# Fitting an antibody to the helical face of a MarR regulator

The starting design is an antibody Fv modelled against a helical face of a DNA-binding MarR family transcriptional regulator from Paenibacillus. All structures and changes in binding described here come from computation, and none from measurement.

Target: MDSKDKIFRQMVSHIAASHQLHYDMTKGMPMDDITPLQYEILEFLTVKQPITLSEISECKGISMPNTSREIRKLTEKGLCEKVEDPEDRRKQYIRLSALGKEKMGMAFGHMRQLFLQQIEHVPEADLARISEALEVLEATIFRANS

Starting design: VH: QVQLVQSGAEVKKPGSSVKVSCKASGGTLNDGSISWVRQAPGQGLEWMGWIMAFINLENYAQKFQGRVIITADESSNTAYMELNSLKSEDTAVYYCAKSILETETSGTVQYLQYLEIWGQGTMVTVSS VL: DIVLTQTPLSLPVSLGDQASISCRSSQSLQDKDGNNYLHWYLQKPGQSPKLLIYKASNRASGVPDRFSGSGSGTDFTLKISRVEAEDLGVYFCSQSTQGARRTFGAGTKLELK

Residues are numbered sequentially along each chain. Antibody residues carry the prefix VH or VL.

The binder lies mainly along target residues A98 to Q113. In CDR-H2, VH W50, L57 and N59 gather around target K101, which also hydrogen-bonds to the VH E58 backbone. VH M52 covers target G105, and VH F54 and I55 meet target F108. CDR-H3 reaches target P30, M106, H110 and Q113. VL G99 and R102 hold target E102, and VL K32 forms a salt bridge with target D32.

Each variant is compared with the parent sequence, meaning the best design so far.

## VH D31T + I55F + N59H + T108I

After these changes, how well does the binder bind? Probably far less well than before.

In the parent sequence, VH D31 grazes target R112, VH I55 rests on target F108, VH N59 meets target A98 and K101, and VH T108 touches target P30. The variant has no reliable pose. Larger rings at VH 55 and 59 may crowd the helix, but no change is tested alone.

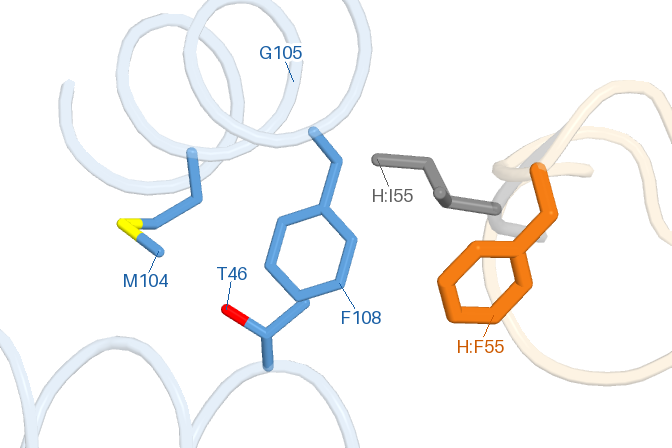
VH I55F near target T46, M104, G105 and F108, with the old side chain gray, the new one orange and target residues blue. In every panel, a dashed line is a polar contact in that particular model; the text follows the consensus of the predictions, so the two can differ.

## VH N30L + I100S and VL Y37Q + Q98E

Up, down or flat: where does this variant take predicted binding? Roughly flat.

VL Q98 only brushes target L99 and E102, whereas glutamate forms a salt bridge with target K103 and lies against target M106. VH L30 keeps the hydrogen bond to target R112, which comes from the backbone. VH 100 and VL 37 make no lasting target contact in either form. The new bridge brings no net gain, perhaps because its negative charge also sits near target E102.

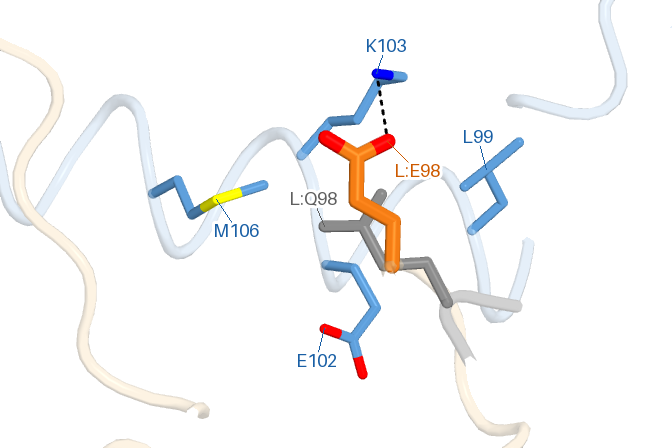
VL Q98E among target L99, E102, K103 and M106.

## VH N30D + D31F + N59R + L101F

Is this variant a predicted improvement in binding? No, it is a large regression.

VH N30 and D31 originally sit by target R112, VH N59 by target A98 and K101, and VH L101 just within reach of target G109. The variant cannot be placed with confidence. Arginine at VH 59 could repel target K101, though that is only one possible cause.

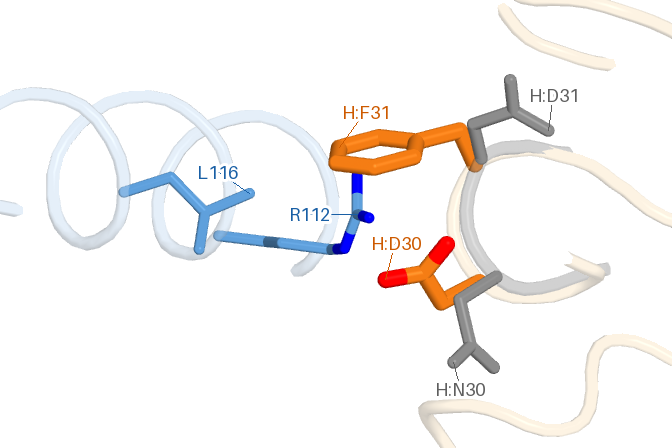
VH D31F + N30D near target R112 and L116, with the variant laid onto the earlier design's pose.

## VH L57F

How well does the binder bind after VH L57F? Probably about as well as before.

Leucine lies against target K101, and the larger ring also reaches target T46 and L96. Meanwhile VH W50 trades its contact with target K101 for one with target E102. There seems to be room for an aromatic at VH 57, but little reward. The starting design remains the parent sequence.

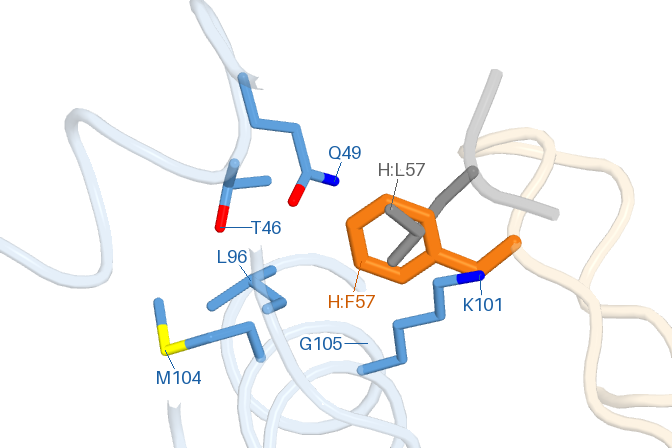
VH L57F beside target T46, L96 and K101.

## VH F54L + L57I + L101F and VL Q98L

Does this variant move predicted binding up, down or not at all? Up.

VH L101 hardly reaches target G109, but phenylalanine spreads across target G105, M106 and G109. Glycines leave a helix surface open, which suits a flat ring. VL L98 turns a glancing contact into packing on target L99, E102 and M106. VH I57 keeps target K101 and adds target T46, while VH L54 keeps target F108 and R112 but gives up target G109. VH N30 now rests against target R112 without its hydrogen bond.

Better nonpolar coverage is a plausible explanation, though the credit cannot be divided, and VH L101F also appears in an earlier variant that fares badly. All four changes are carried forward as the new parent sequence.

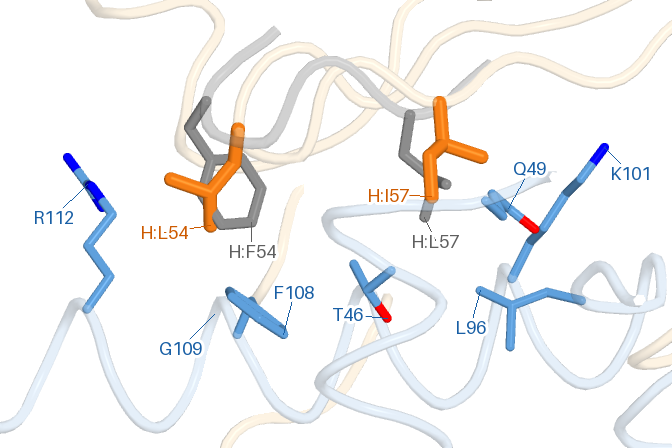
VH F54L + L57I with target T46, K101, F108, G109 and R112.

## VH N30F + N59I + F101M + T108Y

Do these changes improve predicted binding? No, they are a step back.

VH M101 keeps target G109 but loses the ring's contacts with target G105 and M106. VH F30 loosens against target R112, and the salt bridge from VL K32 to target D32 disappears. There are gains too: VH I59 settles on target A98 and K101, and VH Y108 keeps target P30, adds target H110 and hydrogen-bonds to the target G28 backbone. These peripheral additions apparently fail to offset the losses.

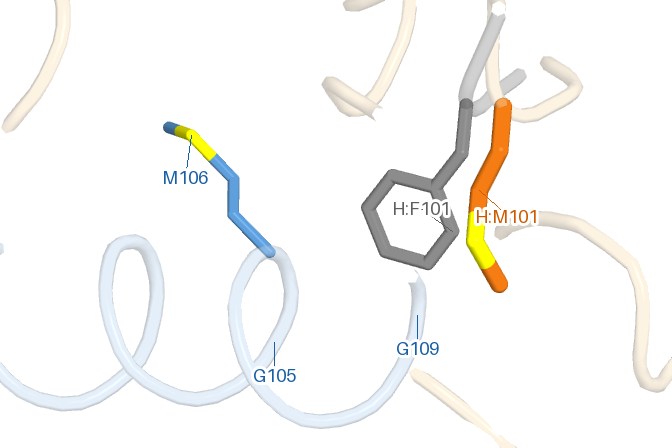
VH F101M over target G105, M106 and G109.

## VH M52W + G107T and VL L98Y + G99W

With these changes in place, how well does the binder bind? Probably much less well.

VH 52 moves from target E102 to target F108, G109 and R112. VL Y98 keeps target M106 but exchanges target L99 and E102 for target P30. VL W99 loses glycine's backbone hydrogen bond to target E102, and VH T107 loses a faint touch on target H110. VH L54 also leaves target F108, and VH F101 leaves target G105. The added bulk seems to shift the binder out of register, despite new hydrogen bonds from VH W50 and N59.

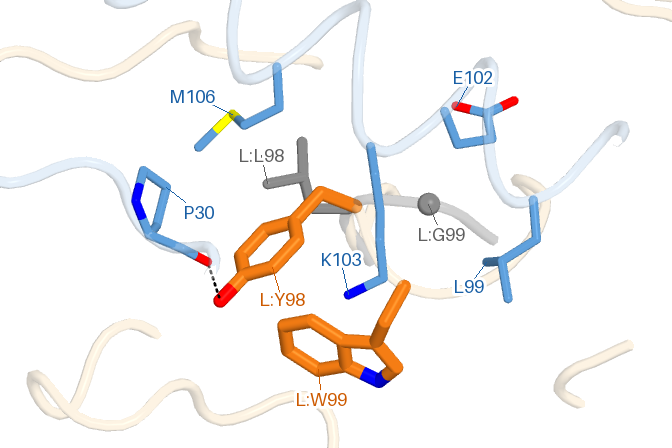
VL L98Y + G99W near target P30, L99, E102 and M106, with the old binder laid onto the new pose.

## VH T28K + T103N + V109Q + Y111L

Up, down or flat: what happens to predicted binding? It goes down.

VH 28 still skims target R112, VH 103 still hydrogen-bonds to target Q113, and VH 111 still meets target M106. VH Q109 keeps valine's contacts and adds a hydrogen bond to the target H110 backbone. The contacts do not explain the decline. A smaller side chain over target M106, or a lysine near target R112, might contribute.

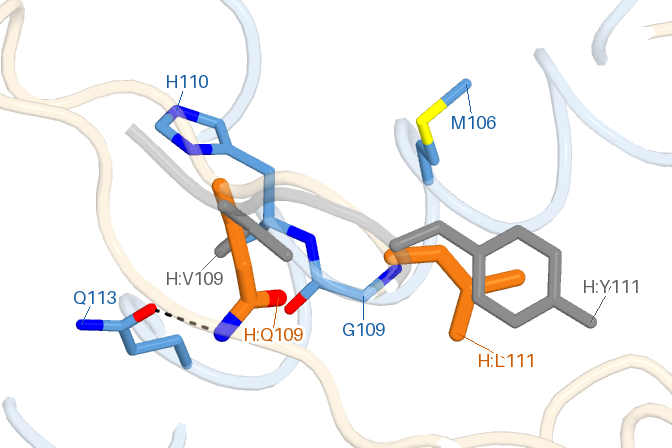
VH V109Q + Y111L against target M106, G109, H110 and Q113.

## VH L54A and VL L98H + G99R + A100Y

Is binding expected to improve with this variant? No, it is expected to fall sharply.

No dependable pose emerges. Alanine removes most of the VH side chain that covers target F108 and R112. The VL changes remake the stretch of CDR-L3 facing target L99, E102 and M106, including the glycine whose backbone holds target E102. Either disruption could be responsible.

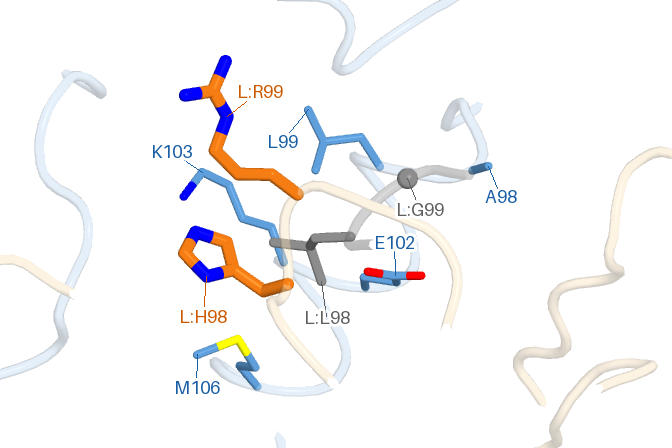
VL L98H + G99R near target L99, E102, K103 and M106.

## VH Q113M

After VH Q113M, how well does the binder bind? Probably much as before.

This CDR-H3 glutamine has no persistent target contact, and methionine only grazes target E102. The position seems to contribute little with either side chain, and the change is not kept.

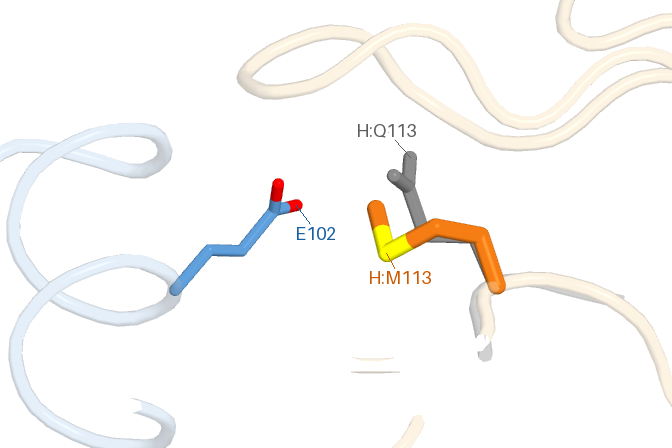
VH Q113M near target E102.

## VH L54E + N59H + T103Y + V109P

Does predicted binding go up, go down or stay flat? It goes far down.

The variant has no trustworthy pose. Glutamate at VH 54 might pair with target R112, but it also puts a charge against target F108. Proline may distort CDR-H3 where VH V109 meets target G109, H110 and Q113. Rings also replace VH T103, which hydrogen-bonds to target Q113, and VH N59, which lightly touches target A98 and K101. These effects cannot be separated.

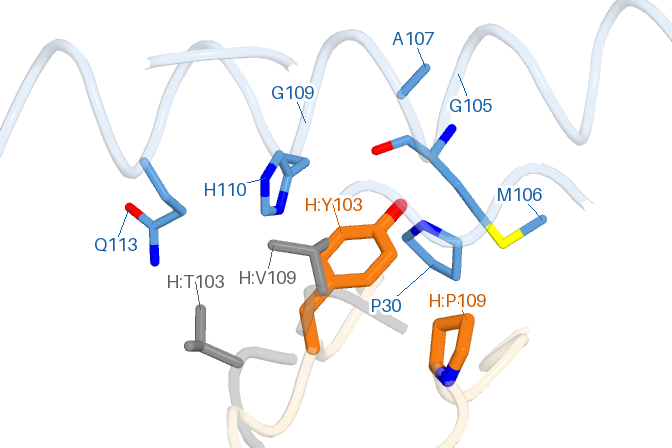
VH V109P + T103Y near target G109, H110 and Q113, with the variant laid onto the earlier design's pose.

## VH V109T

Does VH V109T improve on the parent sequence? No, predicted binding is neither better nor worse.

Valine lies on target G109, H110 and Q113. Threonine, similar in shape but more polar, holds no steady contact. Since this change comes alone, it suggests that the packing at VH 109 is dispensable.

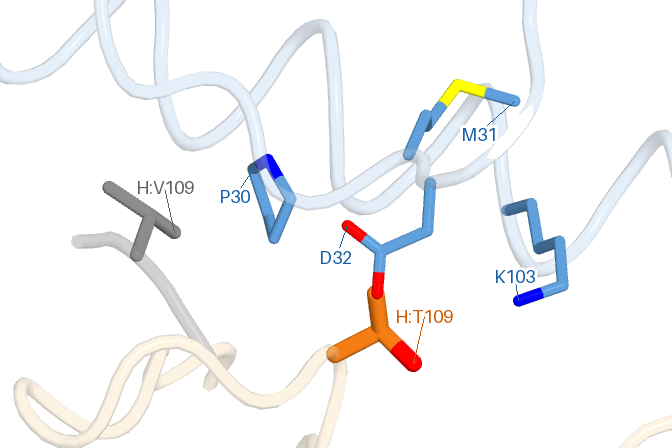
VH V109T with target P30, M31, D32 and K103, with the old binder laid onto the new pose.

## VH D31N + M52T + E58R + T103R

How well does the binder bind after these changes? Probably far less well.

VH M52 lies on target E102, while the shorter threonine just reaches target G105. VH R103 loses the hydrogen bond to target Q113. VH R58 keeps its backbone bond to target K101, and VH N31 still skims target R112. Besides thinning the packing, the variant removes acids and adds arginines, which may suit the neighborhood of target K101 and R112 poorly.

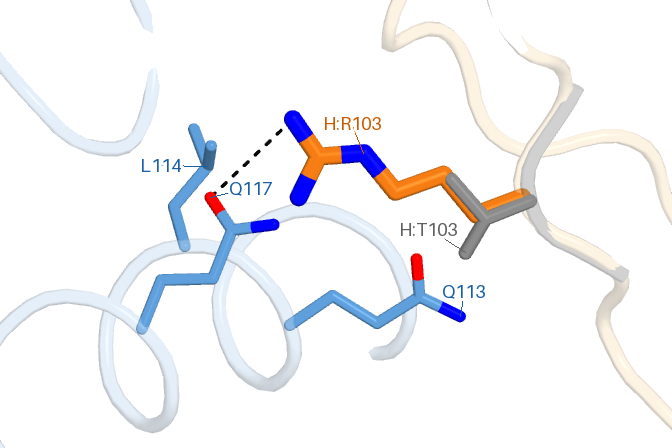
VH T103R near target Q113, L114 and Q117.

## VH L54I + I57S + T103V and VL L98P

Up, down or flat: how does this variant affect predicted binding? About flat.

VH I54 covers target F108 and R112 as leucine does. VH S57 keeps target K101 but loses target T46, VH V103 gives up the hydrogen bond to target Q113, and VL P98 retains only faint contact with target L99 and E102. VH I55 gains target K101, M104 and G105, which may compensate. The bond to target Q113 does not appear essential.

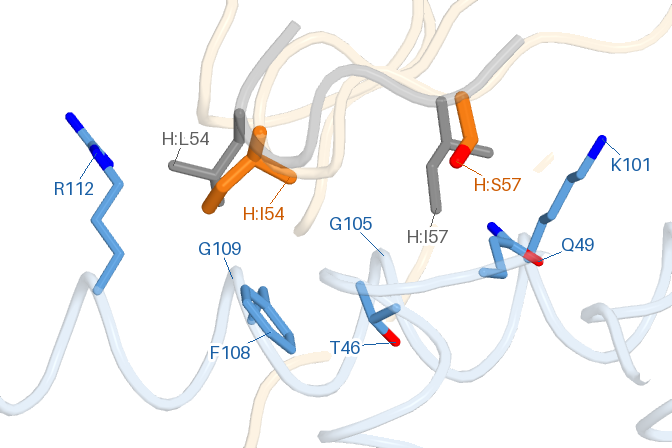
VH L54I + I57S with target T46, K101, F108 and R112.

## VL R101P

Does VL R101P represent a gain in predicted binding? Yes, an improvement.

Neither side chain makes steady contact with the target, so direct contacts offer no explanation. Proline restricts the backbone and may steady CDR-L3, where nearby VL L98 and G99 engage target E102. Removing a positive charge could also matter. The change is carried forward.

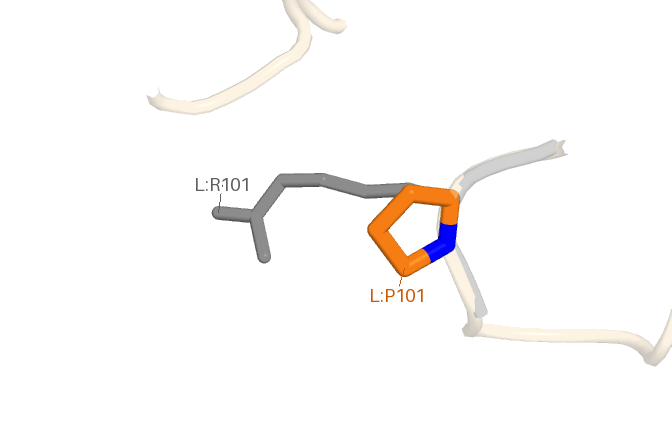
VL R101P, with no target residue close enough to be drawn.

## What this target wants from a binder

The best design carries VH F54L + L57I + L101F and VL Q98L + R101P. It is predicted to bind better than the starting design, and its interface is modelled with confidence.

Final design: VH: QVQLVQSGAEVKKPGSSVKVSCKASGGTLNDGSISWVRQAPGQGLEWMGWIMALINIENYAQKFQGRVIITADESSNTAYMELNSLKSEDTAVYYCAKSIFETETSGTVQYLQYLEIWGQGTMVTVSS VL: DIVLTQTPLSLPVSLGDQASISCRSSQSLQDKDGNNYLHWYLQKPGQSPKLLIYKASNRASGVPDRFSGSGSGTDFTLKISRVEAEDLGVYFCSQSTLGAPRTFGAGTKLELK

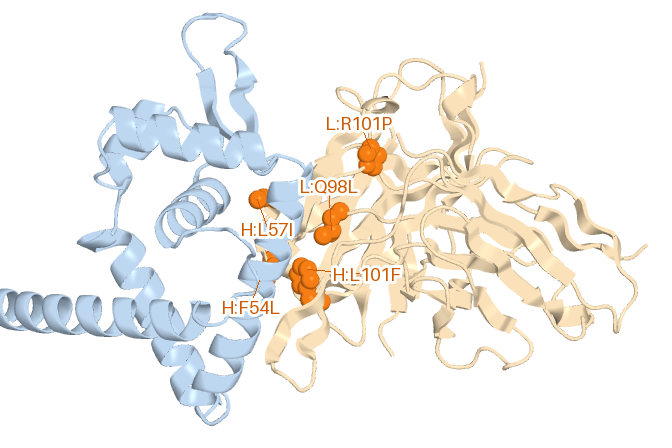
The whole final complex, with the target pale blue, the binder pale orange and side chains that differ from the start as orange spheres.

The predictions favor nonpolar coverage of the target helix from K101 to R112. Aromatic VH F101 covers target G105, M106 and G109, with VH M52 on target G105 and VH Y111 on target M106. VH L54 and I55 cover target F108, and a sizeable hydrophobic residue seems to suit VH 54.

VH W50 lies against target K101 and E102, and backbone hydrogen bonds from VH E58 and VL G99 hold those residues. VL L98 adds packing on target E102, proline is favored at VL 101, and VL K32 supplies a positive partner for target D32. VH 57, 109 and 113 appear more forgiving.

The predictions argue against replacing VH M52 or VL G99, putting alanine or glutamate at VH 54, or putting histidine or arginine at VH 59, although each warning rests on combined changes. Extra salt bridges and hydrogen bonds at the margins bring no net predicted gain in the variants that make them, so the models favor preserving the close fit along the helix first.